Designing a minibinder against an Rrf2 family transcriptional regulator

The surface covered by the binder is largely helical. A stretch of leucine, isoleucine and tyrosine side chains runs alongside the target's N-terminus and a neighbouring loop, with charged residues at its margins and a tryptophan on a separate helix. The target is an Rrf2 family transcriptional regulator from a Phycisphaerae bacterium, and the binder is a helical protein of 92 residues. All structures and binding outcomes here are computed, and none is an experimental measurement.

Target sequence: MLFSSSTEYAIRGLSELAGRCPDGIIMLDDLVAGTDLPRDFLAKIFQKLVRADILRSAKGRGGGFSLPRPAHDITLMQIIEAIEGPQTFDRCVVGLEKCNDQMPCPQHDLYKPIRQRLKDYMATTTLADLASSLRAKQAWQRTQQAIPKGPRSAESAKPIGR

Starting binder sequence: DKKLESLIKFYKELKKIEESGKATWKKILKALGNSDIPGFVFFKAWQIIFRGMKASEKAEPKEYKEIIREALEELLEFLEEEIEEEIEAEAQ

Predicted complex (target, then binder):
Amino acid sequence: MLFSSSTEYAIRGLSELAGRCPDGIIMLDDLVAGTDLPRDFLAKIFQKLVRADILRSAKGRGGGFSLPRPAHDITLMQIIEAIEGPQTFDRCVVGLEKCNDQMPCPQHDLYKPIRQRLKDYMATTTLADLASSLRAKQAWQRTQQAIPKGPRSAESAKPIGR
Amino acid sequence: DKKLESLIKFYKELKKIEESGKATWKKILKALGNSDIPGFVFFKAWQIIFRGMKASEKAEPKEYKEIIREALEELLEFLEEEIEEEIEAEAQ
């Protein structure tokens, strides 16, 4: 597993929160309402994000989840490392251990532009960017729901095989 | 526009690799590295490629052709969905 479904749901859940409630608090049940986000699985993921200081939680009446800092100060790299652990980029993104004539060694020049683009993307993409992209996709999907879908229509997150 | 053009360009390059019957990880990596697809699409394409390469590390070389074929099919299918979504979005 390179990036787990936990990482994908973390990105989606955080993007939903930042898009709907960037400066406030939202309960998990309210956040997942009307989405295909799996409530119980996301609850576990959000606990990891709280431990990593990517989310803040508050219990009691008026509690829920909130961002501990502006969405533009939270990077995709930070989100991924919170779920996958430290040194994620070197281990989970480009960490190949074997090489042969058919599989380039990790130091091969072919990986250099790929490594750089991934690192730049992860380090500069913010939760604000991800939230804006999600909102644009959701708006597009609402328009498409008034029009019959073709056989290969994608939905928000794309489990293929429905 | 530039996003749609970049997606189609990358798709066509991968399709050419598939149709050659001689797909290799080196060719797929070169195609990805030369692409100008958007960052999110690049990121997802890499996940598909890397998963296939990790599977190849655990497999016998005789299995590589099938592993590469499956990864390439997944890549093409993913790009078809992204292209369709972009065409429909621009038609709005």

Each round makes substitutions in the baseline, the best binder so far, and compares the variant with it.

The first round changes binder Phe50 to Gln, Glu84 to Asp and Glu85 to Thr. Phe50 rests against target Leu2, Cys92 and Leu96, Glu84 has no stable partner, and Glu85 meets Lys137 and Trp140. Predicted binding is essentially unchanged, so the baseline stays. Gln50 hydrogen-bonds to the backbone of target Leu2, Val93 and Val94, Asp84 pairs with Arg162, and Thr85 loses contact. The new polar interactions may simply offset what is given up.

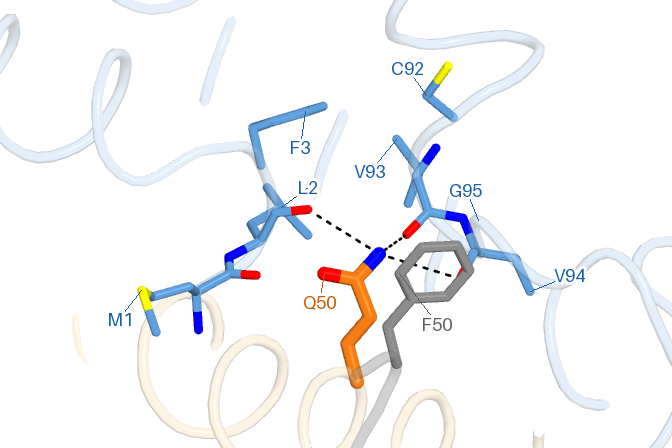
Phe50 to Gln near target Leu2, Val93 and Val94, with the old side chain gray, the new one orange and target residues blue. These views use one predicted model apiece and draw its polar contacts as dashes; some don't hold up in repeat predictions, and the text doesn't count them.

Round two changes Phe40 to Asp and Trp46 to His. Phe40 lies against target Tyr121, and Trp46 sits among Val93, Tyr111, Ile114 and Leu118. The variant comes out ahead in the prediction and becomes the baseline. Asp40 still touches Tyr121, while His46 contacts Leu2 and Leu118 and hydrogen-bonds to Tyr111. A smaller ring that satisfies the tyrosine hydroxyl plausibly suits this spot, though the two substitutions cannot be credited separately.

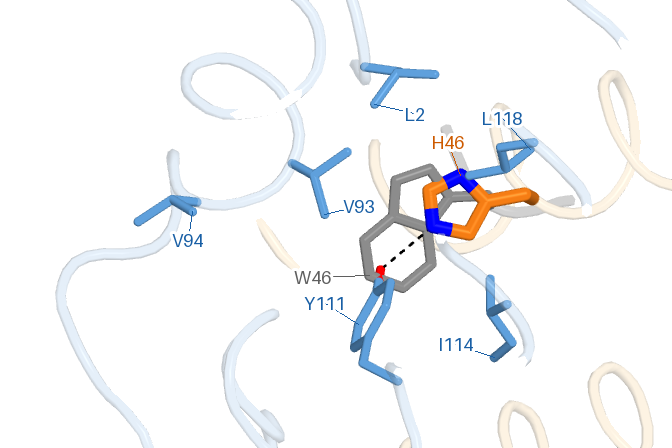
Trp46 to His, with target Leu2, Tyr111, Ile114 and Leu118.

Next come Phe43 to Trp and Glu88 to Tyr. Phe43 nestles among target Leu2, Phe3, Tyr121 and Met122, and Glu88 hydrogen-bonds to Trp140 and Gln144. The pair is predicted to be tolerated, without a gain, and is not kept. Trp43 exchanges Leu2 for Ile80 in the same hydrophobic pocket, and Tyr88 leans on Trp140 and Thr143. The pocket apparently has room for either aromatic ring.

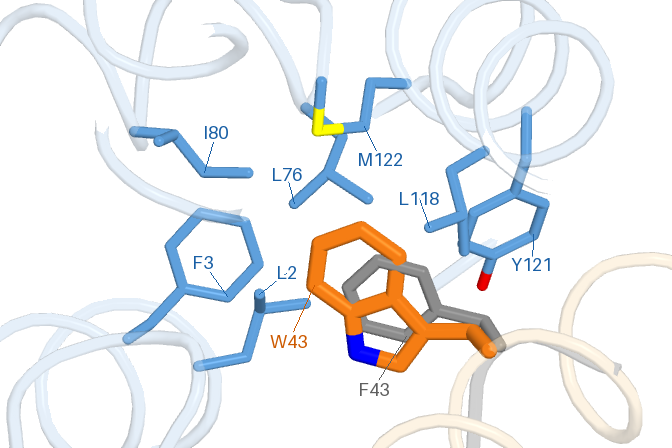
Phe43 to Trp, with target Phe3, Ile80, Tyr121 and Met122.

Round four tries His46 to Leu and Glu88 to Lys, at the positions that hydrogen-bond to target Tyr111 and to Trp140 and Gln144, respectively. The predicted effect is negative, and both are dropped. Leu46 touches Leu2, Ile114 and Leu118 but cannot bond to Tyr111, and Lys88 merely lies against Trp140. Since Tyr88 also gave up its hydrogen bonds without evident cost, suspicion falls on position 46, although the charge reversal at 88 could contribute.

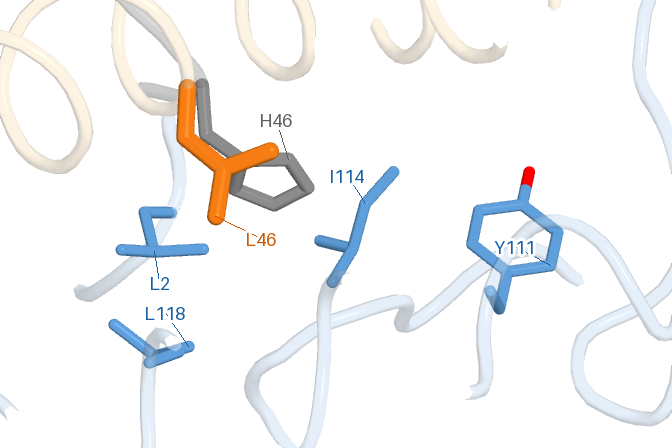
His46 to Leu, with target Leu2, Tyr111, Ile114 and Leu118.

In round five, Gly33 to Ile accompanies Phe42 to Asp. Gly33 only grazes target Ile114 and Arg117, whereas Phe42 sits against both and against Leu118. This design comes out behind in the prediction and is set aside. The binder settles in a different position, with Ile33 against Leu110 and Ile114 and Asp42 in a salt bridge to Arg117. That bridge probably cannot repay the lost hydrophobic cover, and the added bulk at 33 may also displace the binder.

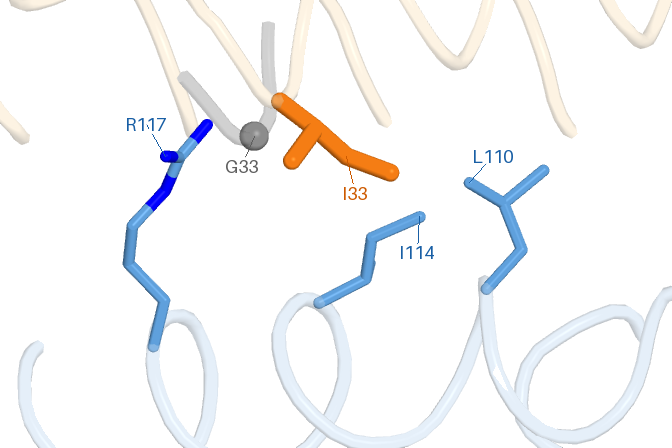
Gly33 to Ile, with target Leu110, Ile114 and Arg117.

Round six combines Leu29 to His, Gly39 to Asp and Gln47 to Asn. Leu29 contacts target Pro104, Leu110, Tyr111 and Ile114, while Gly39 skims Tyr121 and Gln47 skims Met1, Phe3 and Glu8. Predicted binding is reduced, leaving the baseline in place. His29 hydrogen-bonds to Tyr111 but lets go of Pro104 and Leu110, Asp39 pairs with Arg117, and Asn47 remains peripheral. One reading is that the leucine's nonpolar fit is worth more than the added polar bonds.

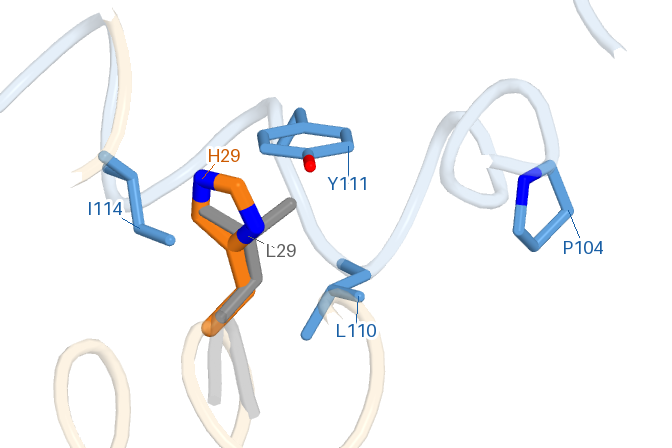
Leu29 to His, with target Pro104, Leu110, Tyr111 and Ile114.

The seventh round makes His46 to Glu, Glu57 to Asp and Glu85 to Asn. His46 bonds to target Tyr111, Glu57 to the backbone of Glu97 and Lys98, and Glu85 pairs with Lys137. The predicted effect is neutral, and none is retained. Glu46 preserves the Tyr111 bond and adds one to the Met1 backbone, Asp57 keeps the backbone bonds, and Asn85 disengages. Set beside the leucine variant, this suggests that a polar partner for Tyr111 matters more than a ring at 46.

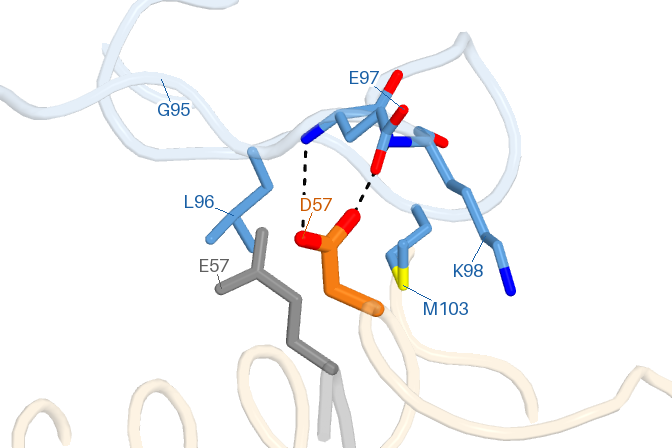
Glu57 to Asp, with target Leu96, Glu97, Lys98 and Met103.

Round eight introduces Tyr64 to His and Glu84 to Leu. In this baseline Tyr64 just brushes target Met103, and Glu84 rests on Trp140. The variant comes out about level in the prediction and is not adopted. His64 has no lasting contact and Leu84 still rests on Trp140, which seems indifferent to the charge of this neighbour.

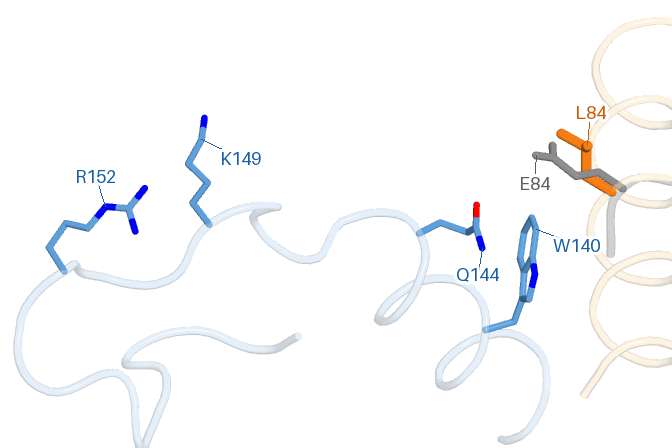
Glu84 to Leu, with target Trp140, Gln144, Lys149 and Arg152.

Round nine brings Trp25 to His, Lys30 to Leu and Glu81 to Gln. Trp25 touches target Gln102 and Met103, Lys30 lies along Leu110, and Glu81 has glancing contact with Trp140. Predicted binding hardly moves, and the baseline holds. His25 largely withdraws, while Leu30 and Gln81 do what their predecessors did. Leucine presumably supplies the same nonpolar surface as the lysine's aliphatic stem.

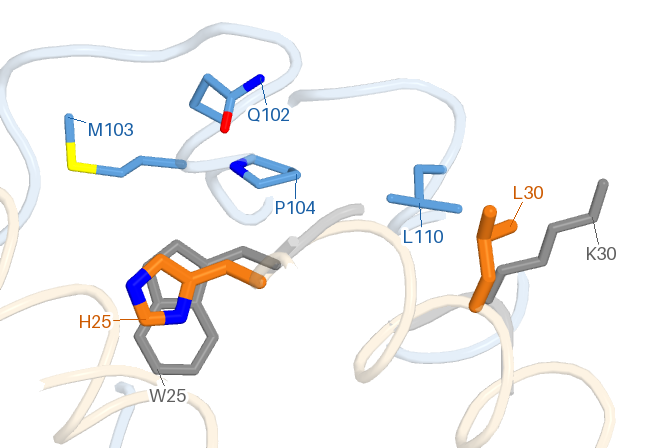
Trp25 to His and Lys30 to Leu, with target Gln102, Met103, Pro104 and Leu110.

The tenth round changes Lys26 to Thr, Phe50 to Met and Glu85 to Tyr. Lys26 pairs with target Asp101 and touches Pro104, Phe50 meets Met1, Leu2 and Leu96, and Glu85 pairs with Lys137 beside Trp140. Predicted binding is improved, and all three enter the baseline. Thr26 only brushes Leu110, Met50 fits against Leu2 and Tyr111, and Tyr85 lies against Lys137 and Trp140. The flexible methionine and broad tyrosine ring may fit their surfaces better, enough to outweigh the lost salt bridges, but no substitution is isolated.

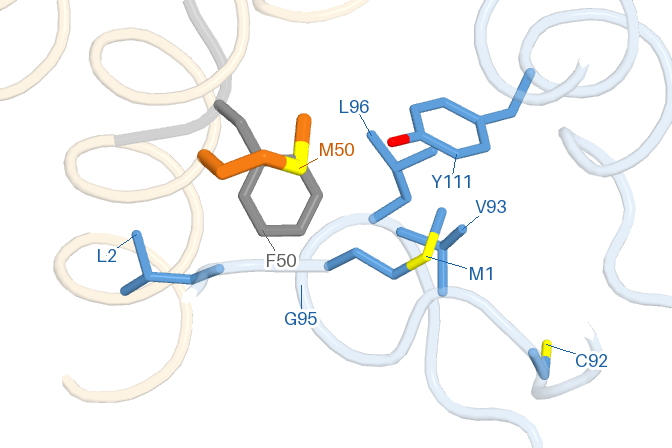
Phe50 to Met, with target Met1, Leu2, Leu96 and Tyr111.

Round eleven makes Lys2 to Pro and Glu84 to Pro. Binder Lys2 has no stable contact, and Glu84 rests on target Trp140. The combination is predicted to be damaging and is discarded. Neither proline engages the target, binder Glu88 loses Trp140, and Tyr85 loses Lys137. Because Asp and Leu were accommodated at 84, the likely cause is proline distorting the binder's fourth helix, though a cost at position 2 is not excluded.

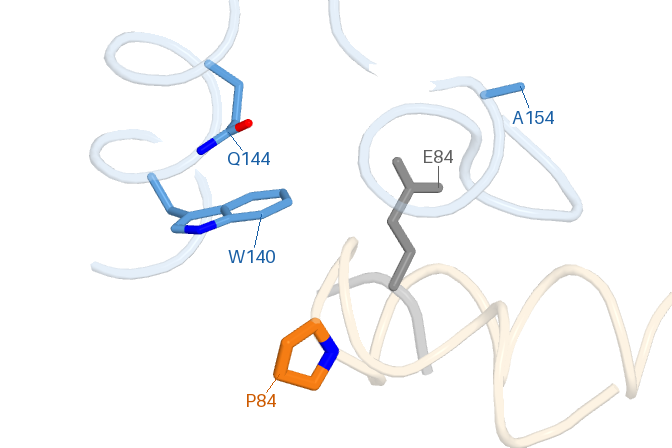
Glu84 to Pro, with target Trp140, Gln144 and Ala154.

Round twelve tests Trp25 to Phe and Glu66 to Arg, neither position having a consistent target contact in the current baseline. Predicted binding is much the same, so neither carries forward. The new side chains also stay clear of the target, which probably explains the indifference.

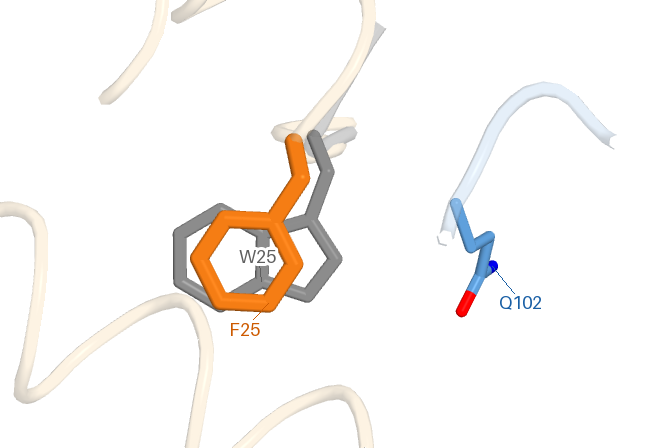
Trp25 to Phe, with target Gln102.

In round thirteen the substitutions are Phe42 to Lys, His46 to Gln and Glu82 to Arg. Phe42 covers target Ile114, Arg117 and Leu118, His46 bonds to Tyr111, and Glu82 pairs with Lys137. The variant comes out far behind in the prediction and is rejected. It cannot be placed reliably on the target, so there are no new contacts to interpret. Chemically, Lys42 would bring positive charge to a hydrophobic site beside Arg117, and Arg82 would face Lys137. Gln46 could in principle still hydrogen-bond, but its share of the loss is unknown.

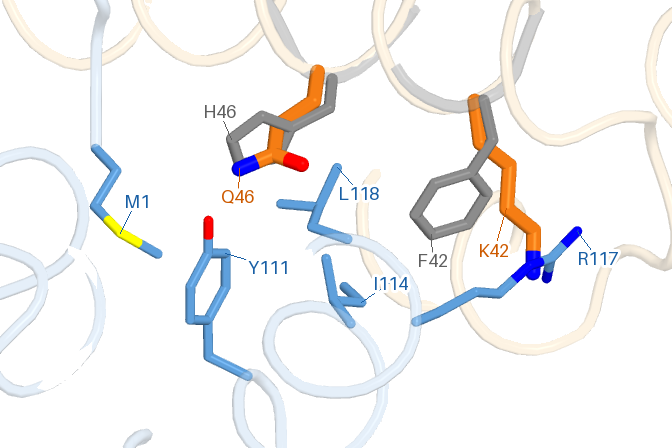
His46 to Gln and Phe42 to Lys, laid onto the earlier design's pose, with target Tyr111, Ile114, Arg117 and Leu118.

Round fourteen changes Met53 to Ser and Gln92 to Glu. Met53 touches target Leu96, while the binder's terminal Gln92 has no regular partner. The predicted effect is negligible, and the baseline is kept. Neither new residue holds a contact and the binder sits somewhat differently, suggesting that the Met53 contact is dispensable.

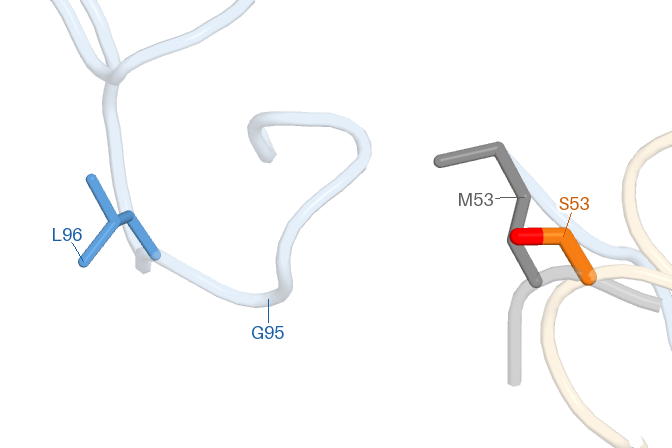
Met53 to Ser, with target Gly95 and Leu96.

Round fifteen pairs Lys44 to Gln with Glu81 to Thr. Lys44 has no persistent contact here, and Glu81 grazes target Trp140. Both are predicted to be tolerated together but bring no advantage, and they are left out. Gln44 stays free while Thr81 settles against Trp140, a contact apparently too marginal to matter.

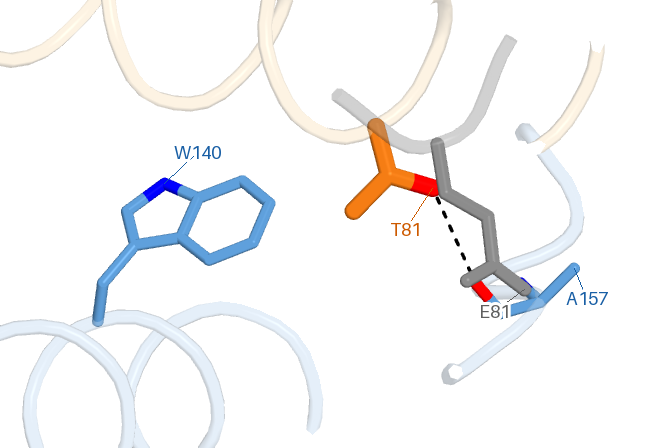
Glu81 to Thr, with target Trp140 and Ala157.

The best design is therefore the one from round ten, carrying Lys26 to Thr, Phe40 to Asp, Trp46 to His, Phe50 to Met and Glu85 to Tyr. It comes out far ahead of the starting binder in the prediction, and its interface is modelled with confidence.

Final binder sequence: DKKLESLIKFYKELKKIEESGKATWTKILKALGNSDIPGDVFFKAHQIIMRGMKASEKAEPKEYKEIIREALEELLEFLEEEIEYEIEAEAQ

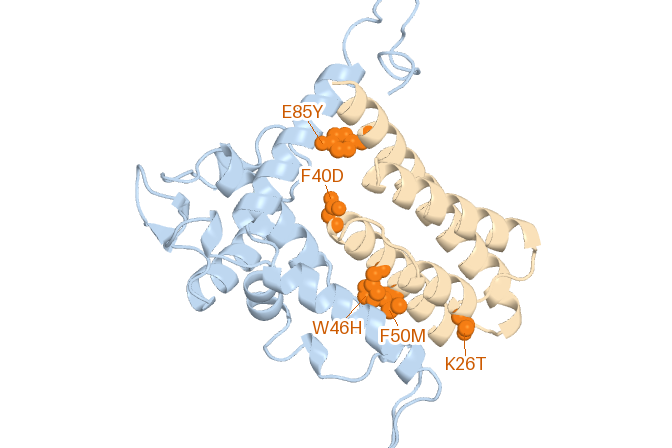
The whole final complex, with the target pale blue, the binder pale orange and side chains that differ from the start as orange spheres.

The predictions favor a hydrophobic centre with a well-placed polar group, bearing in mind that substitutions were always tested together. Binder Leu29 and Phe42 cover target Leu110, Ile114 and Leu118, and an aromatic residue at 43 fills the pocket of Phe3, Ile80, Tyr121 and Met122. Position 46 does best with a hydrogen-bonding partner for target Tyr111, either His or Glu, and the best design has Met50 against Leu2 and Tyr111. Around this centre, the backbone of binder Ser35 and Ile37 holds target Arg117, Glu82 pairs with Lys137, and Tyr85 and Glu88 engage Trp140 from an intact helix.

Binder positions 25, 30, 44, 53, 64 and 81 appear permissive. The predictions disfavor variants with a charge at 42, histidine at 29, leucine at 46, proline within the fourth helix, or a positive residue facing target Lys137, and they do not reward a new salt bridge to Arg117 that comes at the expense of hydrophobic contact.